# Editing a minibinder against an Ogataea Alba-like protein

The target, an Ogataea DNA/RNA-binding protein Alba-like domain-containing protein (possibly one domain of it): MDEAVLKHLQRVPNLEQVVVRKNDGIKEKLDVLLSKCEQTPANIVLMAENEGIQKLLTIVEIMKRKHPTHQQFNKLTYREKSREASGPQDELRLQKPIKMPILYIYLHIGTDDSKTIDMDELKSQLADADWSCQSSSN

The starting 68-residue minibinder: QSFARQILIEFYFILKRYLKNHGDLSEELKEEITKFIERVERGDFELDLNILIEAARLRRRIIEEIFN

This is the structural model for those sequences.
């Protein structure tokens, strides 16, 4: 995961990091995630690139169904990749970076009765870093 | 927002395949999947993260009915 993005969450205690890939099994990934939620509050940042994003979204909706007390924050970013020149004809073209989408989702699951996190302050800091709070249950 | 289109197309075909292959889904869920597919075909949506989350919620409900 990008260290600059993780820095936005640096004050979150016990933050679990999970990468979701296109070929991951949904049930297997879900079992890992649910085990991390046995103690609440649970704090999980998930990341997926490109073709893994639909699977990440599906897994997150399943997680939210199993844990009705949650908050979700999303950050969409991208990574640029240079296209490799493949012949003399490519020298005559403007090279355009290929943008690869990257989705980060931070989930706060359960109730923080001990107030280990000031959620209002965290929400403000995340908004300043271009995270958006997902509205509940549409 | 061009990235969202390819992801939406993936969800669209996933949902159509489930609707075709799983006649045992509840009538309520089949109706909601059909309505969503028709919205996508009409282009009656904003192409952003929210439409992708709607699709993911439908996929979650399908998984719950088939595998639970």
């Amino acid at each position: 995961m990008d260290e600059a993005v993780l820095k936005h969450l640096q004050r979150v205690p016990n933050l679990e990091q999970v990468v979701v890939r296109k070929n991951d099994g949904i049930k297997e990934k879900l079992d890992v995630l649910l085990s991390k939620c046995e103690q609440t509050p649970a704090n999980i940042v998930l990341m997926a690139e490109n073709e893994g994003i639909q699977k990440l979204l599906t897994i997150v909706e399943i997680m939210k169904r199993k844990h009705p007390t949650h908050q979700q924050f999303n950050k969409l970013t991208y990574r640029e990749k240079s296209r490799e020149a493949s012949g003399p004809q490519d020298e005559l073209r403007l090279q355009k970076p290929i943008k690869m989408p990257i989705l980060y989702i931070y989930l706060h699951i359960g109730t923080d009765d001990s107030k280990t996190i000031d959620m209002d302050e965290l929400k403000s800091q995340l908004a300043d870093a271009d995270w958006s709070c997902q509205s509940s249950s549409n | 927002q061009s990235f969202a289109r390819q992801i939406l197309i993936e969800f669209y075909f996933i949902l159509k395949r489930y609707l075709k292959n799983h006649g045992d889904l509840s009538e309520e869920l089949k109706e909601e999947i059909t309505k969503f597919i028709e919205r996508v075909e009409r282009g009656d949506f904003e192409l952003d993260l929210n439409i992708l989350i709607e699709a993911a919620r439908l996929r979650r409900r399908i998984i719950e009915e088939i595998f639970n």

The site centers on a target helix bearing Gln54, Leu57, Thr58, Glu61, Ile62 and Arg65, beside strands carrying Leu76 and Pro101. The binder meets it with its first and third helices. Each mutant is compared with the parent, the best design so far. All structures and outcomes here are computed, and none has been tested in the laboratory.

## 1. What does p.Glu10Ile do in the binder's first helix?

Prediction: The modelled interface is essentially unchanged. Glu10 only grazes target Glu51 and Gln54, whereas isoleucine rests against both, and binder Ile14 also settles on Gln54. The added contact brings no clear benefit, so the parent stays.

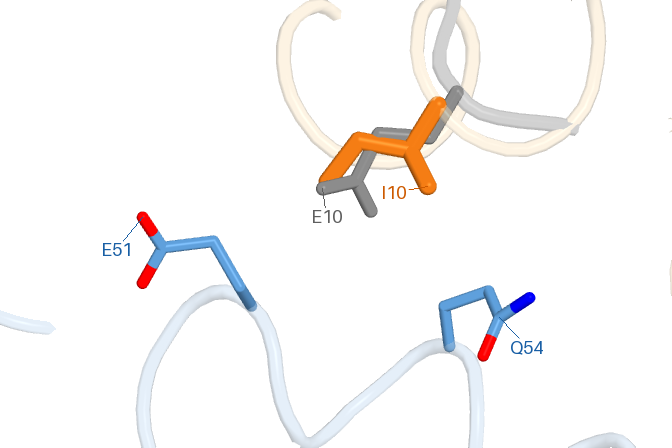
Binder p.Glu10Ile beside target Glu51 and Gln54, with the old side chain gray, the new one orange and target residues blue. Here and below, any dashes link polar atoms that lie close in one sampled model; the text counts only contacts that most of the models share.

## 2. How do p.Glu10Arg, p.Ile63Lys and p.Glu64Gln fare together?

Prediction: The modelled interface deteriorates sharply, and the mutant cannot be placed reliably. Binder Glu10 and Ile63 make only light contact in the parent, but Glu64 forms a salt bridge with target Arg65. Losing that charge may matter, though no edit is isolated.

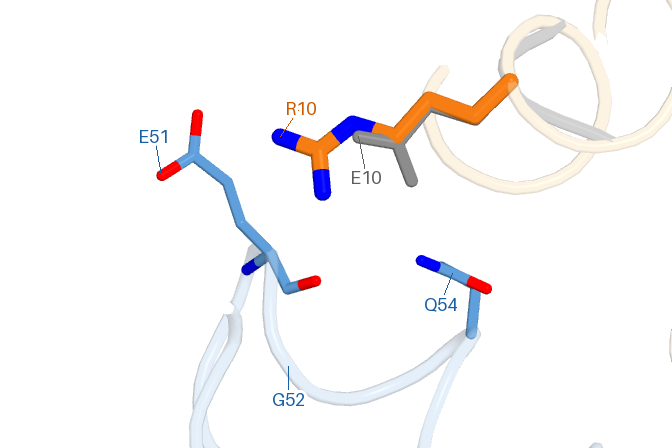
Binder p.Glu10Arg, laid onto the parent's pose, near target Glu51, Gly52 and Gln54.

## 3. Does p.Asp24Gly in a binder loop matter?

Prediction: The modelled interface holds steady. Neither aspartate nor glycine makes lasting contact with the target, and the edit is not kept.

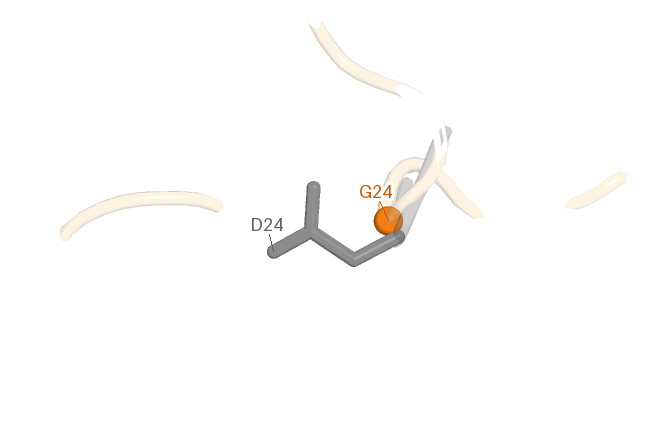
Binder p.Asp24Gly, with no target residue close enough to draw.

## 4. What follows from p.Glu64Ile in the third helix?

Prediction: The modelled interface deteriorates greatly. Isoleucine lies against target Arg65 but cannot form glutamate's salt bridge. Binder Arg60 gains a hydrogen bond to the backbone of target Glu61, while binder Arg57 leaves target Asn138. The charge pair seems worth more than nonpolar contact here.

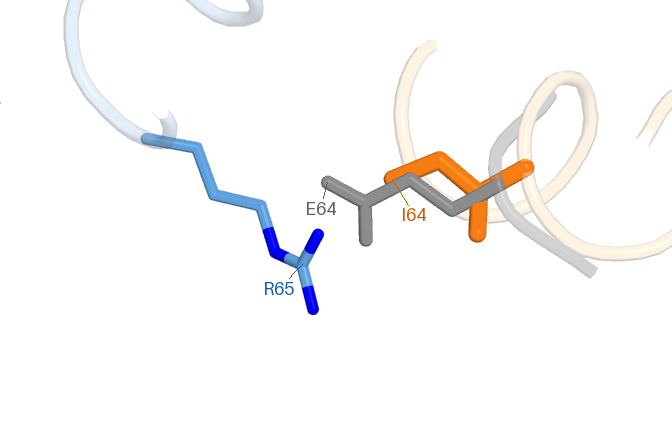
Binder p.Glu64Ile beside target Arg65.

## 5. What happens with p.Ile53Leu?

Prediction: The modelled interface deteriorates. Both isomers touch target Gln134, but the mutant loses the salt bridge between binder Arg57 and target Glu61. Moving the side chain's branch may disturb this neighbor, one helical turn away.

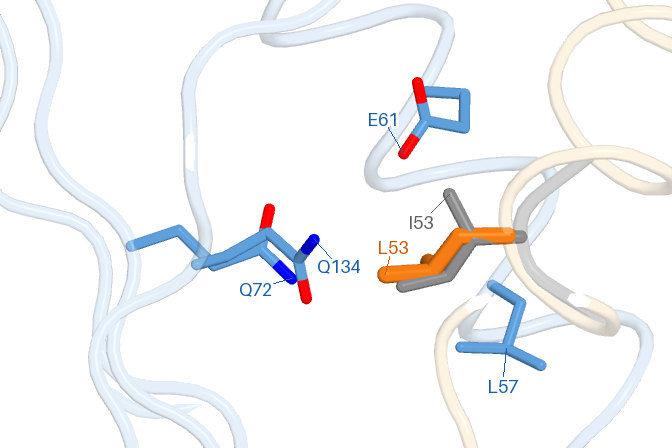
Binder p.Ile53Leu among target Leu57, Glu61, Gln72 and Gln134.

## 6. What comes of combining p.Ile14Thr, p.Arg59Gln and p.Arg60Leu?

Prediction: The modelled interface deteriorates severely, with no dependable binding position. In the parent, Ile14 brushes target Gln54, Arg59 hydrogen-bonds to it, and Arg60 lies across target Glu61, Ile62 and Arg65. The damage cannot be assigned to any one edit.

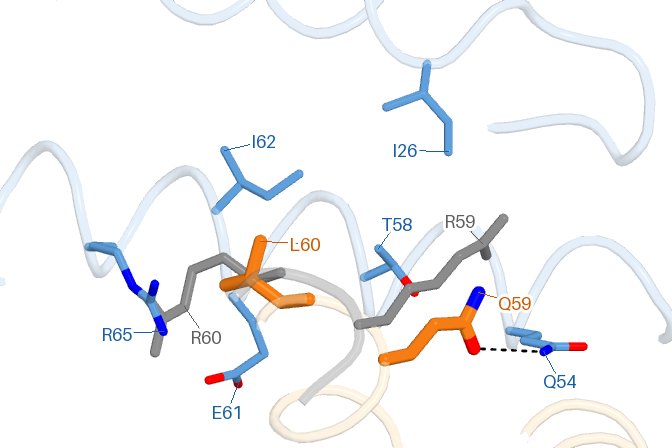
Binder p.Arg60Leu and p.Arg59Gln near target Gln54, Thr58, Glu61, Ile62 and Arg65.

## 7. How does the charge reversal p.Arg59Glu play out?

Prediction: The modelled interface improves, and this mutant becomes the parent. Arginine hydrogen-bonds to target Gln54 and leans on Thr58. Glutamate hydrogen-bonds to both, and binder Ile14 closes onto Gln54. A carboxylate probably suits this pair because it can accept bonds from both an amide and a hydroxyl.

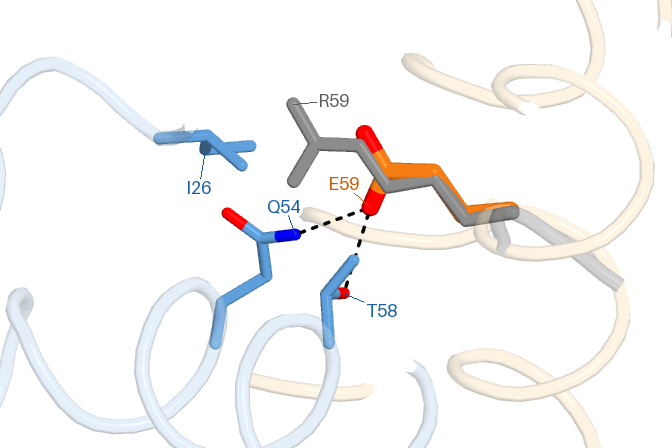
Binder p.Arg59Glu with target Ile26, Gln54 and Thr58.

## 8. What is the effect of p.Ala56Trp?

Prediction: A steep deterioration leaves the modelled interface without a trustworthy arrangement. Binder Ala56 sits directly against target Leu57, where the helices probably approach too closely to admit an indole ring.

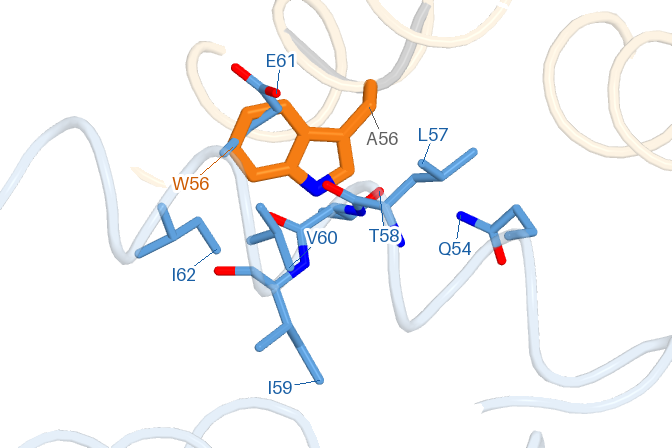
Binder p.Ala56Trp, laid onto the parent's pose, by target Gln54, Leu57, Thr58 and Glu61.

## 9. What do p.Glu10Gln, p.Arg60Asn and p.Glu64Lys do jointly?

Prediction: The modelled interface deteriorates markedly. Binder Gln10 rests on target Gln54, and Asn60 replaces a like-charge encounter with target Arg65 by a hydrogen bond. Binder Lys64, however, puts positive charge where the salt bridge to Arg65 was. That is a plausible cause, since removing Glu64 alone is also costly.

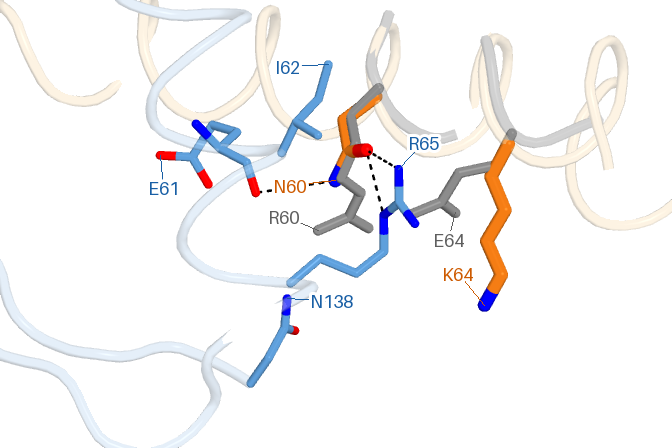
Binder p.Arg60Asn and p.Glu64Lys near target Glu61, Ile62 and Arg65.

## 10. Where do p.Phe3Lys, p.Gln6Glu and p.Arg60Ile lead?

Prediction: The modelled interface deteriorates heavily, and the binder's placement becomes uncertain. The parent's Phe3 covers target Leu76, Tyr78 and Pro101, a largely nonpolar patch that lysine likely suits poorly. Binder Gln6 only skims target Asn50, while Arg60 spans target Glu61, Ile62 and Arg65. Any of the edits could contribute.

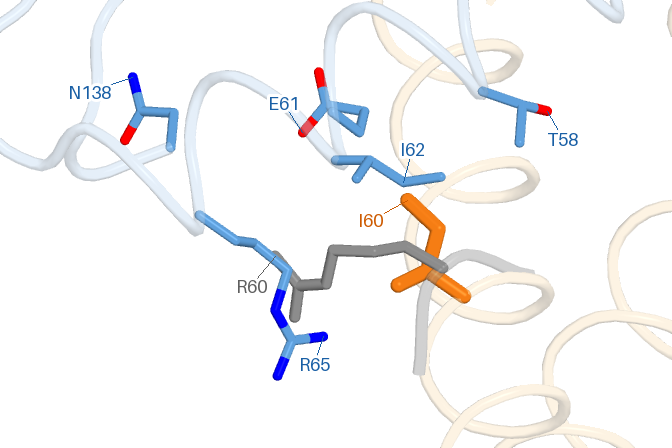
Binder p.Arg60Ile near target Thr58, Glu61, Ile62 and Arg65.

## 11. How does p.Leu52Val fare?

Prediction: The deterioration of the modelled interface is large. Valine still touches target Leu57, but binder Leu49 no longer does. The shorter side chain, also less favorable in helices, may loosen the hydrophobic cluster around Leu57.

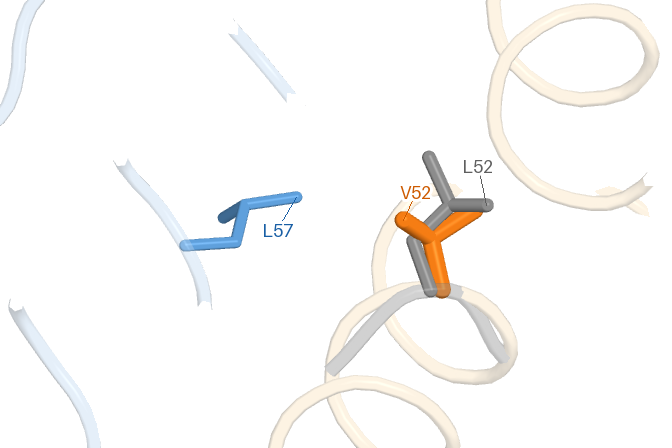
Binder p.Leu52Val beside target Leu57.

## 12. What if p.Phe3Trp, p.Asn50Gln and p.Leu52Val come together?

Prediction: The modelled interface deteriorates. Binder Trp3 keeps target Leu76 and Pro101 but trades Tyr78 for target Ile53. Binder Gln50 hydrogen-bonds to target Gln134, which binder Ile53 stops touching, and Val52 stays on target Leu57. The loss is smaller than with p.Leu52Val alone, so the other edits may partly compensate.

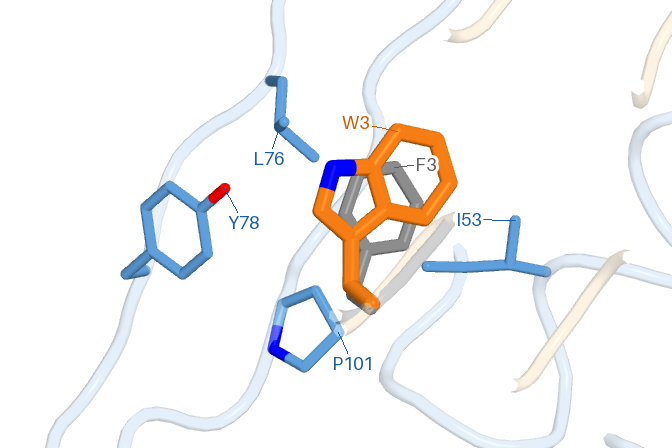
Binder p.Phe3Trp among target Ile53, Leu76, Tyr78 and Pro101.

## 13. What does p.Ala4Leu change?

Prediction: The modelled interface improves, and the edit joins p.Arg59Glu in the parent. Alanine makes no lasting contact, whereas leucine reaches target Leu76. This probably extends the nonpolar cover that binder Phe3 gives the strand.

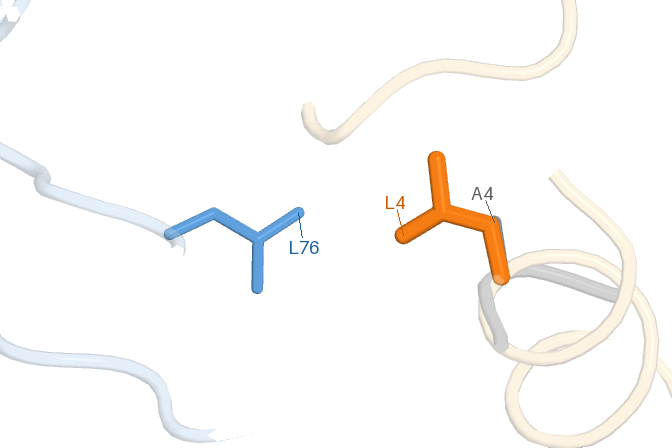
Binder p.Ala4Leu beside target Leu76.

## 14. What results from p.Glu59Gln?

Prediction: The modelled interface deteriorates. Glutamine keeps the hydrogen bonds to target Gln54 and Thr58, so the contacts alone do not explain the loss. With glutamate ahead of both glutamine and arginine, the negative charge itself appears useful.

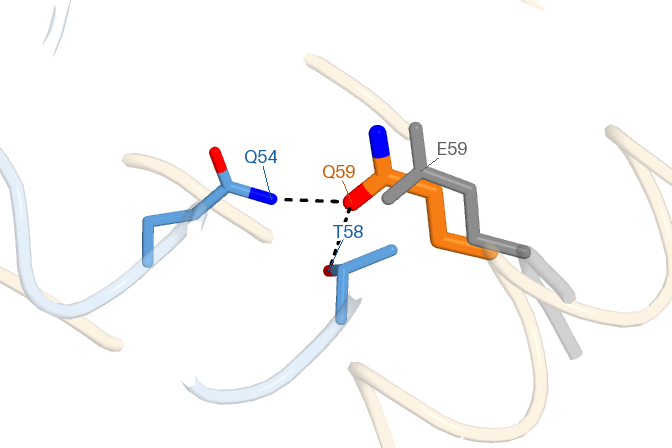
Binder p.Glu59Gln with target Gln54 and Thr58.

## 15. How does p.Ile63Asp affect the interface?

Prediction: The modelled interface deteriorates dramatically. Isoleucine lightly touches target Ile26, Thr58 and Ile62, while aspartate only brushes Ile62. A hydrogen bond from binder Asn50 to target Gln134 also disappears. Placing a charge beside these mostly nonpolar residues may be costly despite the sparse contact.

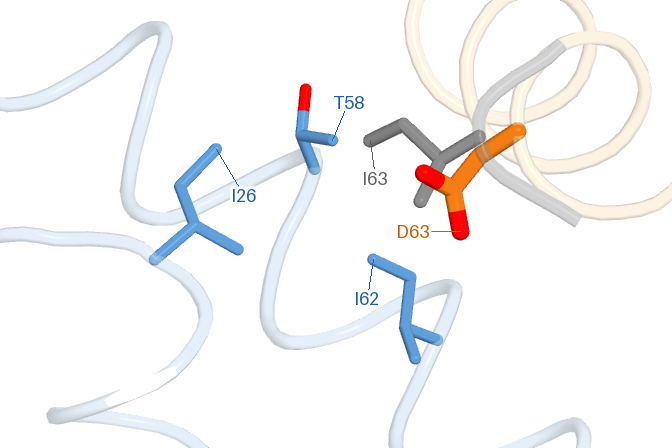
Binder p.Ile63Asp near target Ile26, Thr58 and Ile62.

## 16. Does p.Phe67Tyr near the binder's C-terminus make a difference?

Prediction: The modelled interface stays much the same. Neither ring engages the target consistently, and the parent keeps phenylalanine.

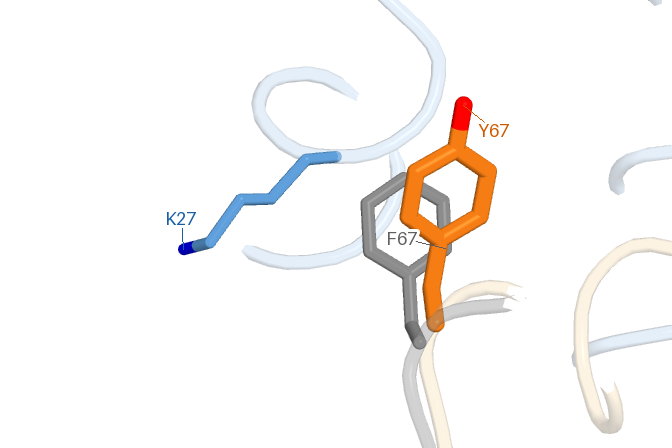
Binder p.Phe67Tyr near target Lys27.

## 17. What is the joint effect of p.Phe3Tyr, p.Glu10Ile and p.Arg60Ala?

Prediction: The modelled interface improves, and all three edits are kept. Binder Tyr3 gives up target Leu76 but retains Pro101, reaches Lys99 and hydrogen-bonds to Tyr78. Binder Ile10 rests on target Glu51 and Gln54. Binder Ala60 still meets target Glu61 and Ile62, without arginine's positive charge beside Arg65. Binder Ile63 also settles on Ile62, while binder Asn50 and Ile53 leave target Gln134.

The new hydrogen bond and reduced repulsion could both help, but neither is isolated, and p.Glu10Ile alone is neutral in the starting design.

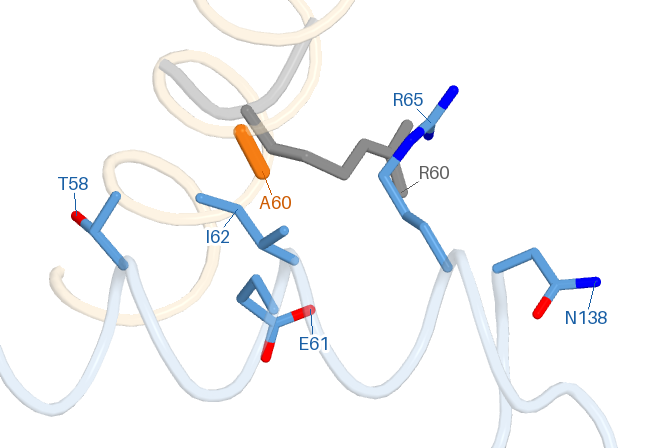
Binder p.Arg60Ala near target Thr58, Glu61, Ile62 and Arg65.

## Which design comes out ahead?

The best design carries p.Phe3Tyr, p.Ala4Leu, p.Glu10Ile, p.Arg59Glu and p.Arg60Ala. Its interface is confidently modelled and greatly improved over the start.

Its sequence: QSYLRQILIIFYFILKRYLKNHGDLSEELKEEITKFIERVERGDFELDLNILIEAARLEARIIEEIFN

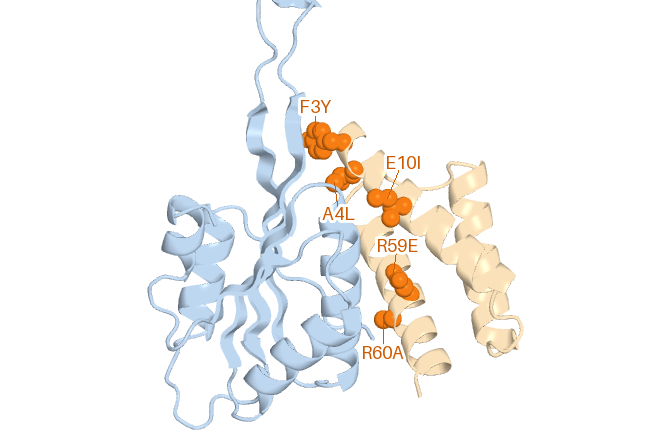
The final complex, with the target pale blue, the binder pale orange and side chains that differ from the start as orange spheres.

## What does this target want from a binder?

The predictions favor a snug hydrophobic center, with binder Phe11, Leu49, Leu52 and a small Ala56 around target Leu57. Toward the strands, they favor leucine at binder position 4 against target Leu76, and an aromatic ring at position 3, where the best design's tyrosine bonds to target Tyr78.

Along the target helix, they favor binder Glu59 for Gln54 and Thr58, binder Glu64 for Arg65, and nonpolar Ile63 beside Ile62. Binder Ile53 appears to help preserve the salt bridge from binder Arg57 to target Glu61. Alanine works at binder position 60, where leucine, isoleucine and asparagine appear only in poor mutants, though all four are tested only alongside other edits.

The predictions disfavor a bulky ring at binder position 56, valine at 52, leucine at 53, aspartate at 63, and loss of the negative charge at 59 or 64.